# Shaping a minibinder against a Treponema YbgA family protein

The starting design is an 83-residue minibinder that lays its second and third helices against a helical surface of the target, a YbgA family protein from an unclassified Treponema.

Starting design: MSEIERKYRKYSRELAAFEKEVKESSLSEEDKRIALTILGNARENLELAAKSTDPKKIRAHLNSARFWLMGAEAFFKLAKKTQ

Target: MNTQKKAAQKLWAENKYLVLSKSQKIYKEIREYLKKDTANPDELKLLIDNALKLDENKSEIINTLQHIWGYFKNSADEDEKTHFFYLMSRYKENKIDQNEVLSYLSTLLKKYPNKYLEASTIFNQHTPTQSIGVCCSHKVVAVGFNTFVTTQSVGVLNPPHE

Folding the sequences together gives this model.
Amino acid sequence: MNTQKKAAQKLWAENKYLVLSKSQKIYKEIREYLKKDTANPDELKLLIDNALKLDENKSEIINTLQHIWGYFKNSADEDEKTHFFYLMSRYKENKIDQNEVLSYLSTLLKKYPNKYLEASTIFNQHTPTQSIGVCCSHKVVAVGFNTFVTTQSVGVLNPPHE
Amino acid sequence: MSEIERKYRKYSRELAAFEKEVKESSLSEEDKRIALTILGNARENLELAAKSTDPKKIRAHLNSARFWLMGAEAFFKLAKKTQ
């Protein structure tokens, strides 16, 4: 495999979940592109950047988060599974943004390391753009958070002010 | 019966049984709402699977339905344990 195509494949491995979260269609188009012997990282970067310009698509993001969860489903304990699915339901209800779910998955990634996911740029996204007049991003939902905290005798979890 | 049809029937039965179990439970109203929302996502995927004729799309929707069913099971099990 030539150096240019190898570099393109490395760039793809790092960005494929971010692209998938924007468009499954573009994800598939890039996979077809990478079959070509002429595939190179500069051209791939343009294809990735075009995907990243797309507006947030809730169904694509849910599909992507479902795929990422696959790395944790056999390692996560029941409290962690419950919290993940609670956050997913809140995201689908428009009560939190995708970065709250990704932040939680990042905490799972620290507890259950995976080098492939650690290289993925989907975990490096900024806090969602805020309009003027919105003073803070999402918080952990108090009802779900309070339920989780009140079921644990040792107080391992976040303080109630969150 | 095909693998697709077996999974569709299995997940549909599990969904219906689980929705009934949640509604009849002594869980708080908030916990019931969360569990039924998760199960609603499974139902949506089963409905999409039933509408599709493309086997790849059907399998994807069945996989998503299973994902949401497993999530509801984890949530309900923990909520029951702690009530």

On binder helix 3, Phe67 nestles among the target's Gln66, Trp69, Phe84, Phe85 and Met88, a largely hydrophobic patch. On helix 2, Arg33 and Glu44 form salt bridges with the target's Glu93 and Lys92, respectively. All structures here are computed, and every verdict on binding is a prediction drawn from a modelled interface, not a measurement.

Each variant makes substitutions in the parent, the best binder so far, which carries on unless a variant improves on it.

## The face formed by helices 2 and 3

What does S64E+F67M+W68Y+L78Y do? Besides Phe67, it replaces Ser64, hydrogen-bonded to target Gln66; Trp68, against target Phe85 and Met88; and Leu78, against target Diamond-free Asp79 and Thr82.

Result: The variant is expected to be a weaker binder. It sits differently, with Met67 and Tyr68 both meeting target Tyr86, perhaps because the original hydrophobic fit is disturbed.

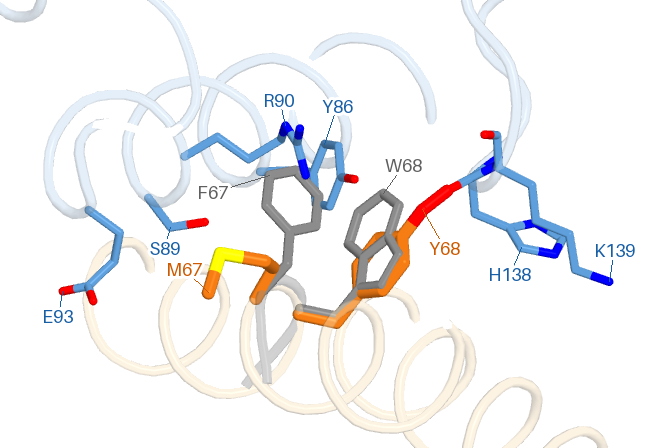
F67M and W68Y near target Tyr86, Ser89, Arg90 and Glu93, with old side chains overlaid in gray, new ones orange and target residues blue. These views use one predicted model apiece and draw its polar contacts as dashes; a bond that most other predictions lack is treated as absent in the text.

How does I38V+F67L+F75V fare? Ile38 grazes target Phe85 and Ser89, Phe67 occupies the patch, and Phe75 rests on target Thr82.

Result: A far weaker binder is expected, with no reliable placement on the target. All three side chains stay hydrophobic but shrink, suggesting that greasiness alone is insufficient.

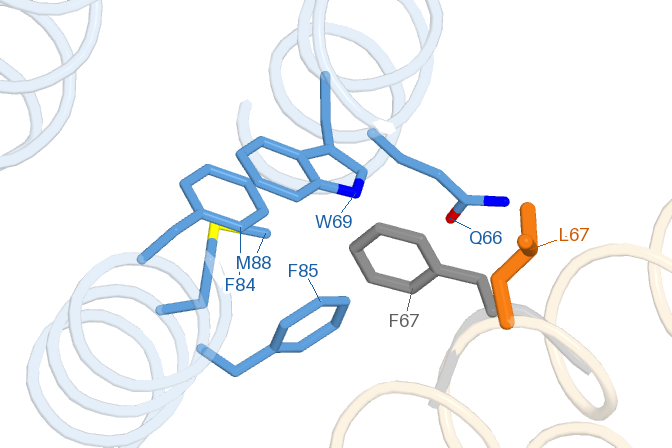
F67L overlaid among target Gln66, Trp69, Phe84, Phe85 and Met88.

What about I38Y+F67T+G71F+T82N? Ile38 and Phe67 change again, along with Gly71, which skims target Phe85, and the binder's own Thr82, which has no lasting contact.

Result: This is expected to be a much weaker binder, and no convincing complex forms. Losing the ring at 67 or crowding position 71 could each be responsible.

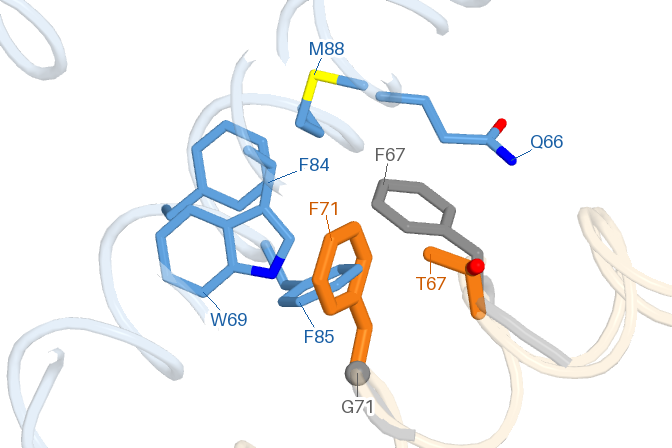
F67T and G71F overlaid near target Trp69, Phe84 and Phe85.

What follows from E30F+S64N+A74K+L78Y? Glu30 has no regular partner, Ser64 bonds to target Gln66, Ala74's backbone bonds to target Thr82, and Leu78 leans on target Asp79 and Thr82.

Result: Binding is predicted to be far weaker, and the binder's position is uncertain. The four substitutions' effects cannot be separated.

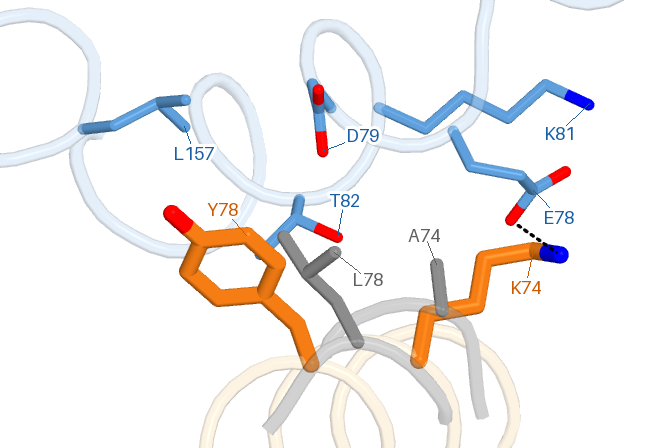
A74K and L78Y beside target Glu78, Asp79, Lys81 and Thr82.

And I38S+E44F+S64E+A74M? Ile38 lies near target Phe85, while Glu44, Ser64 and Ala74 make polar links to target Lys92, Gln66 and Thr82, respectively.

Result: We expect a far weaker binder, again without a dependable placement. Phenylalanine cannot keep the salt bridge, though any of the changes may contribute.

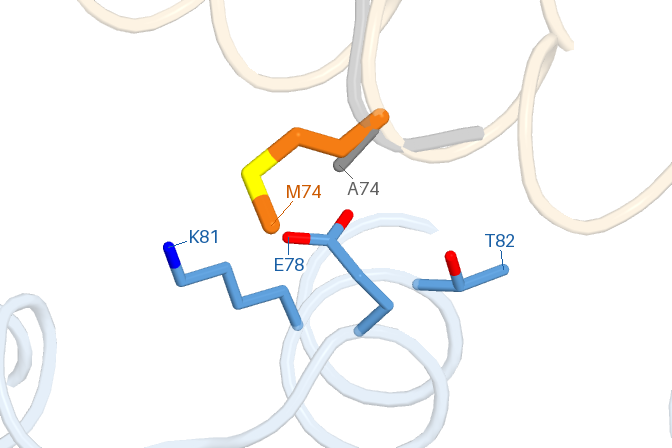
A74M overlaid near target Glu78, Lys81 and Thr82.

What happens with A60Q+A74V+L78Q? Ala60 makes no consistent contact, Ala74 bonds through its backbone to target Thr82, and Leu78 lies against target Asp79 and Thr82.

Result: The variant is expected to be a far stronger binder and becomes the parent. Val74 fits against target Lys81 and Thr82, Gln78 hydrogen-bonds to target Asp79 while still touching Thr82, and Gln60 brushes target Gln24. Ile38 settles onto target Phe85, although Ser64 loses its hydrogen bond. Valine's modest bulk and an amide facing the carboxylate plausibly both help, but neither is tested alone.

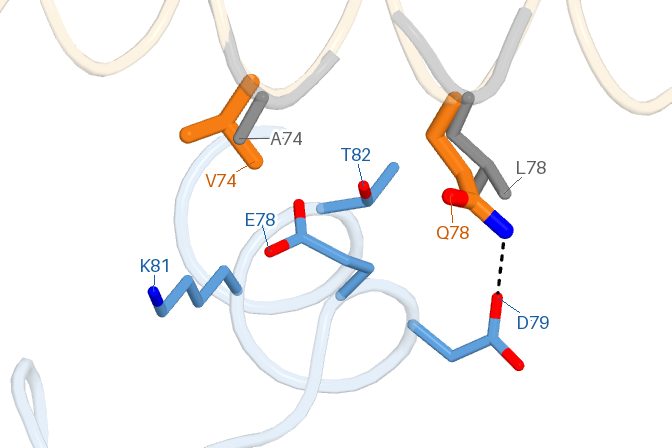
A74V and L78Q with target Glu78, Asp79, Lys81 and Thr82.

## The salt bridges and the hydrophobic patch

Where does R33Y+E44Y+F67Y lead? It replaces the partners of target Glu93 and Lys92, as well as the ring in the patch.

Result: A much weaker binder is expected. Tyr33 and Tyr44 find no lasting partners, and the binder relocates, putting Tyr67 against target Ile26, Leu47, Asn50 and Ala51. The lost charges or the added hydroxyl at 67 may disfavor the original site.

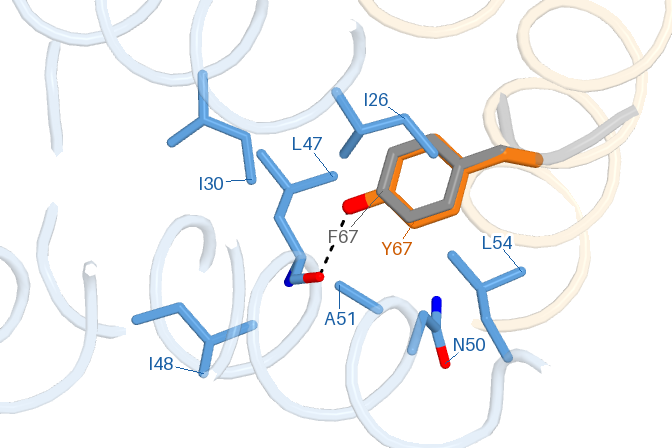
F67Y overlaid near target Ile26, Leu47, Asn50 and Ala51.

What of E44R+K56R+N63R+F67Y? Glu44 pairs with target Lys92, Lys56 sits near the similarly charged target Lys28, Asn63 has no regular contact, and Phe67 fills the patch.

Result: This too is expected to be a far weaker binder. Tyr67 moves to much the same alternative site, and Arg44 just reaches target Glu29. The shared F67Y is a suspect, but both variants also remove Glu44.

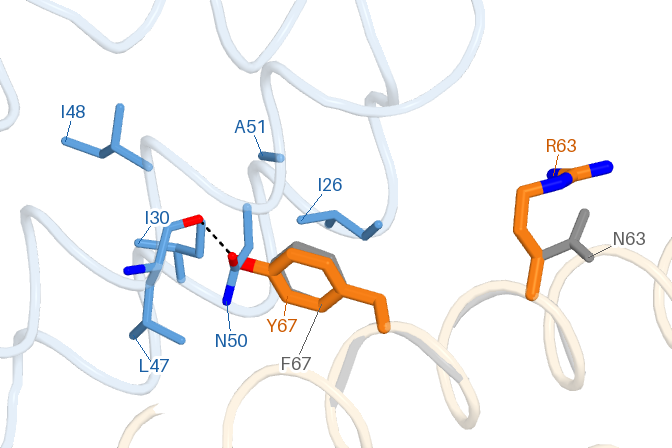
F67Y and N63R overlaid near target Ile26, Leu47, Asn50 and Ala51.

What does I38M do alone, given that Ile38 now rests on target Phe85?

Result: It is expected to give a stronger binder and is carried forward. Met38 touches both Phe85 and Ser89 of the target, and binder Trp68 also gains contact with Ser89. The longer, unbranched chain probably reaches across this surface more easily.

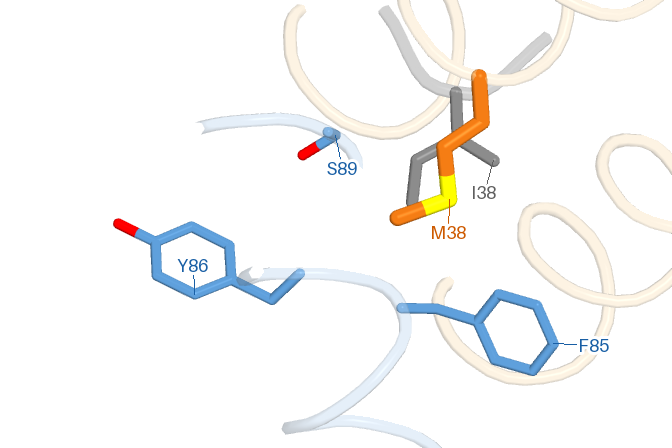
I38M beside target Phe85, Tyr86 and Ser89.

## Around the target's Lys81 and Thr82

How does V74T+K77Y+K81Y compare? Val74 contacts target Lys81 and Thr82, whereas the binder's Lys77 and Lys81 have no stable partners.

Result: The expectation is a far weaker binder, with no well-defined placement. Threonine makes a packing position more polar, but removing two positive charges could matter too.

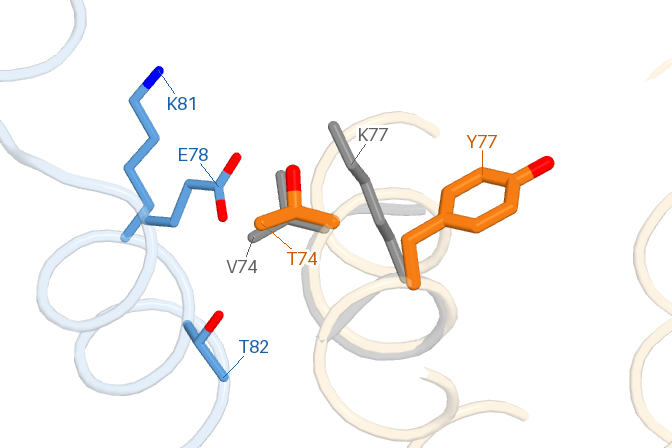
V74T and K77Y overlaid near target Glu78, Lys81 and Thr82.

What if that valine, against target Lys81 and Thr82, changes alone, as V74P?

Result: A weaker binder is predicted. It adopts another orientation, with Pro74 only grazing target Leu46. Proline lacks the backbone NH that a helix uses for hydrogen bonding, so it may distort helix 3.

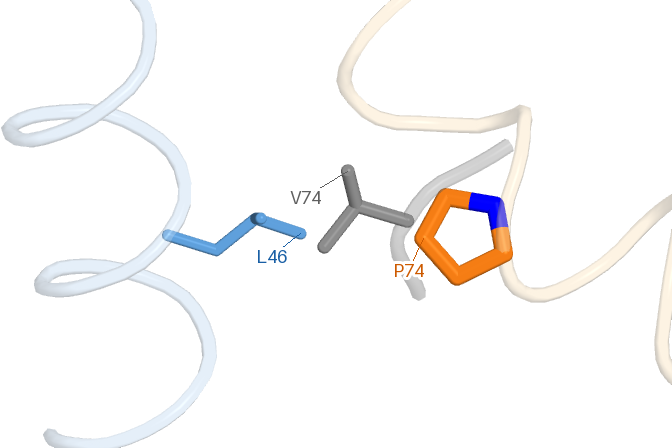
V74P overlaid near target Leu46.

And what does V74H make of the same two contacts?

Result: This variant is also expected to be a weaker binder. His74 hydrogen-bonds to target Glu78 and keeps target Lys81, but no longer rests on Thr82. The new bond apparently does not repay the loss of valine's compact fit.

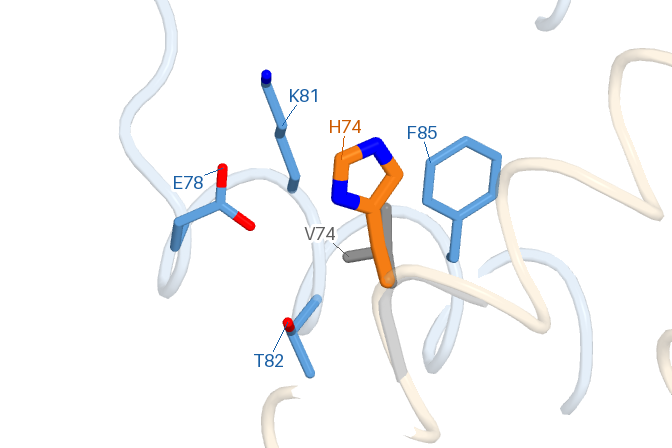
V74H with target Glu78, Lys81, Thr82 and Phe85.

What comes of N45D+R66K+M70D+F75Y? Asn45, Arg66 and Met70 lack consistent contacts, and Phe75 now only skims target Thr82 and Tyr86.

Result: We expect a stronger binder, and it becomes the parent. Tyr75 lies against target Thr82, Asp70 brushes target Phe85, and Val74 gains contact with Phe85, while binder Thr37 loses a hydrogen bond to target Glu93. Closer packing may explain the gain, though the added negative charge could also contribute.

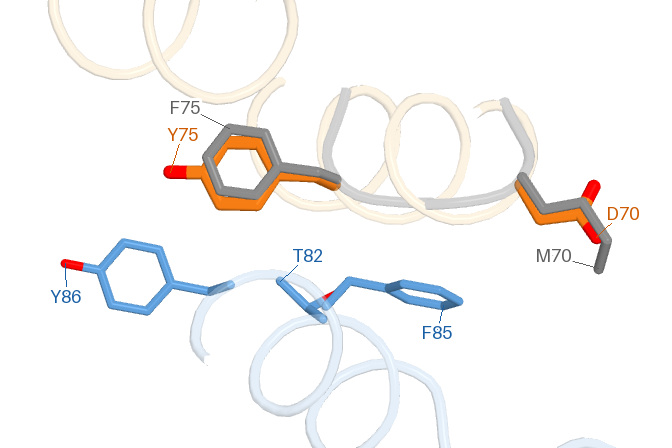
F75Y and M70D near target Thr82, Phe85 and Tyr86.

## The central patch and its polar rim

What does F67I do to the position that touches target Gln66, Trp69, Phe84, Phe85 and Met88?

Result: This single substitution is expected to make a far weaker binder. Ile67 retains only Gln66 and Phe85, while binder Trp68 loses target Lys92 and Val74 loses target Phe85. A short, branched chain seemingly cannot span the patch as a flat ring does.

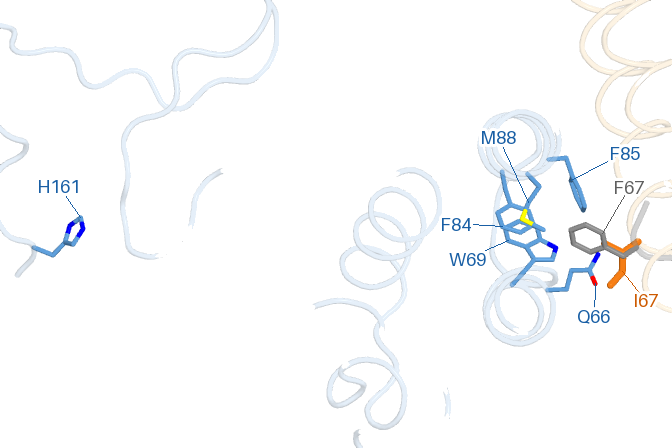
F67I among target Gln66, Trp69, Phe84, Phe85 and Met88.

How about M38K+E44I+Q60F+S64N? Met38 covers target Phe85 and Ser89, and Glu44 pairs with target Lys92. In this parent, Gln60 and Ser64 hydrogen-bond to target Gln24 and Gln66, respectively.

Result: Predicted binding is far weaker, with no trustworthy arrangement of the complex. A charge at a packing position and hydrophobic groups at polar ones probably mismatch the surface.

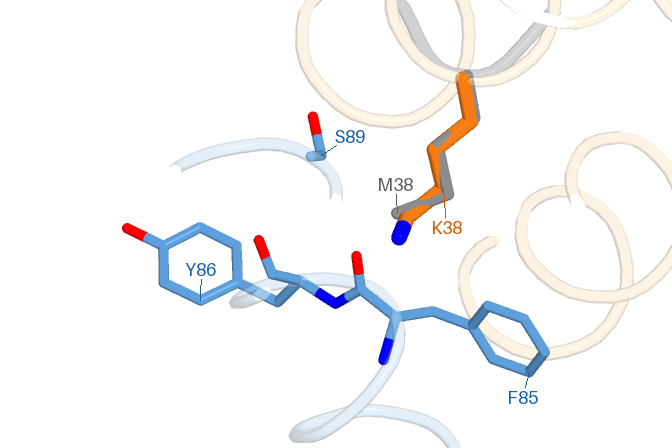
M38K overlaid beside target Phe85, Tyr86 and Ser89.

What happens when E44Q alone changes the salt-bridge partner of target Lys92?

Result: The variant is expected to be a comparable binder, and the parent keeps Glu44. Gln44 hydrogen-bonds to Lys92, although binder Trp68 loses contact with that lysine. A neutral polar partner appears sufficient here.

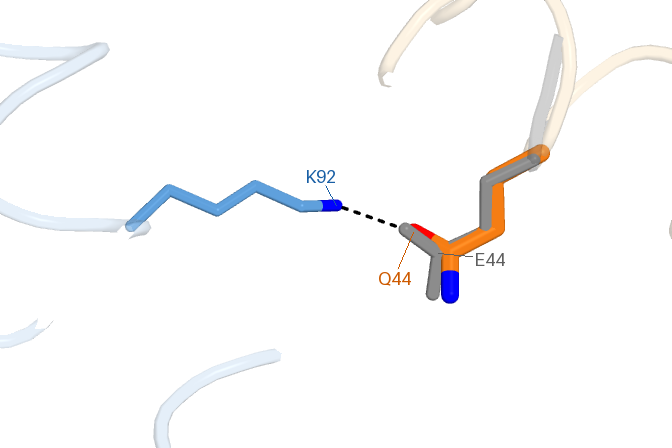
E44Q facing target Lys92.

What does G71Y bring, where Gly71 lightly touches target Phe85?

Result: A far weaker binder is expected, with no credible placement. Glycine likely leaves room for the target's ring to approach helix 3, which would also fit the earlier variant containing G71F.

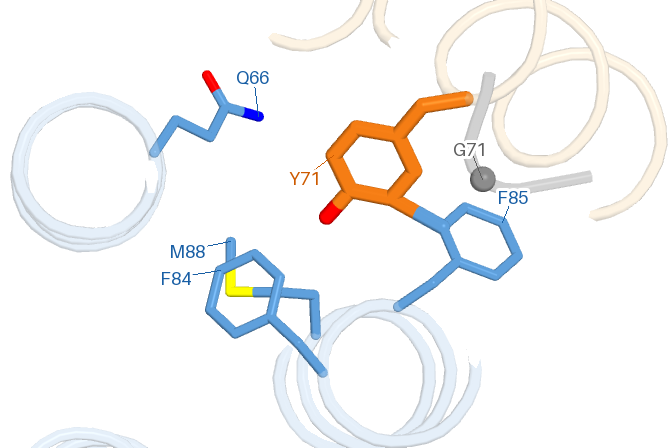
G71Y near target Gln66, Phe84, Phe85 and Met88.

## The whole interface

The best design carries I38M+N45D+A60Q+R66K+M70D+A74V+F75Y+L78Q. Its interface is modelled with confidence, and it is expected to be a far stronger binder than the starting design.

Final design: MSEIERKYRKYSRELAAFEKEVKESSLSEEDKRIALTMLGNAREDLELAAKSTDPKKIRQHLNSAKFWLDGAEVYFKQAKKTQ

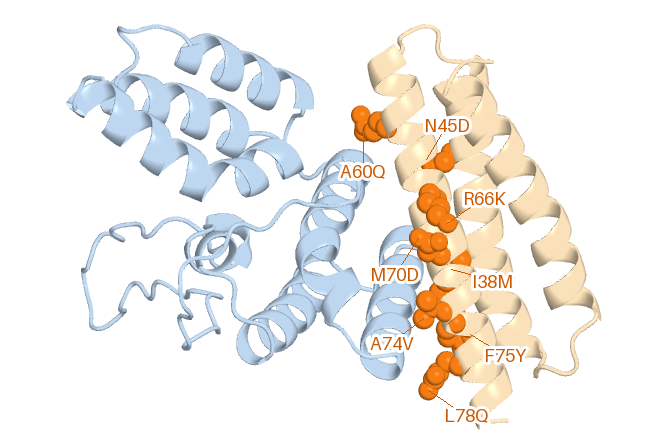
The final complex, with the target pale blue, the binder pale orange and side chains that differ from the start as orange spheres.

The predictions favor phenylalanine at binder position 67, spanning the target's Trp69, Phe84, Phe85 and Met88, with Trp68 alongside and glycine at 71. They prefer flexible methionine to isoleucine at 38, and compact valine at 74 against target Lys81, Thr82 and Phe85. Tyr75 and Gln78 appear to suit the more polar surface around target Thr82 and Asp79, though each arrives with other substitutions.

At the rim, the favored design pairs Arg33 with target Glu93, Gln60 with target Gln24, and Ser64 with target Gln66, while either glutamate or glutamine at 44 serves target Lys92. The clearest things to avoid are isoleucine at 67, a bulky ring at 71, and proline or histidine at 74. Every variant that replaces Phe67 or gives Lys92 a hydrophobic or positive neighbor at 44 is predicted to bind more weakly, although most of that evidence comes from combined substitutions.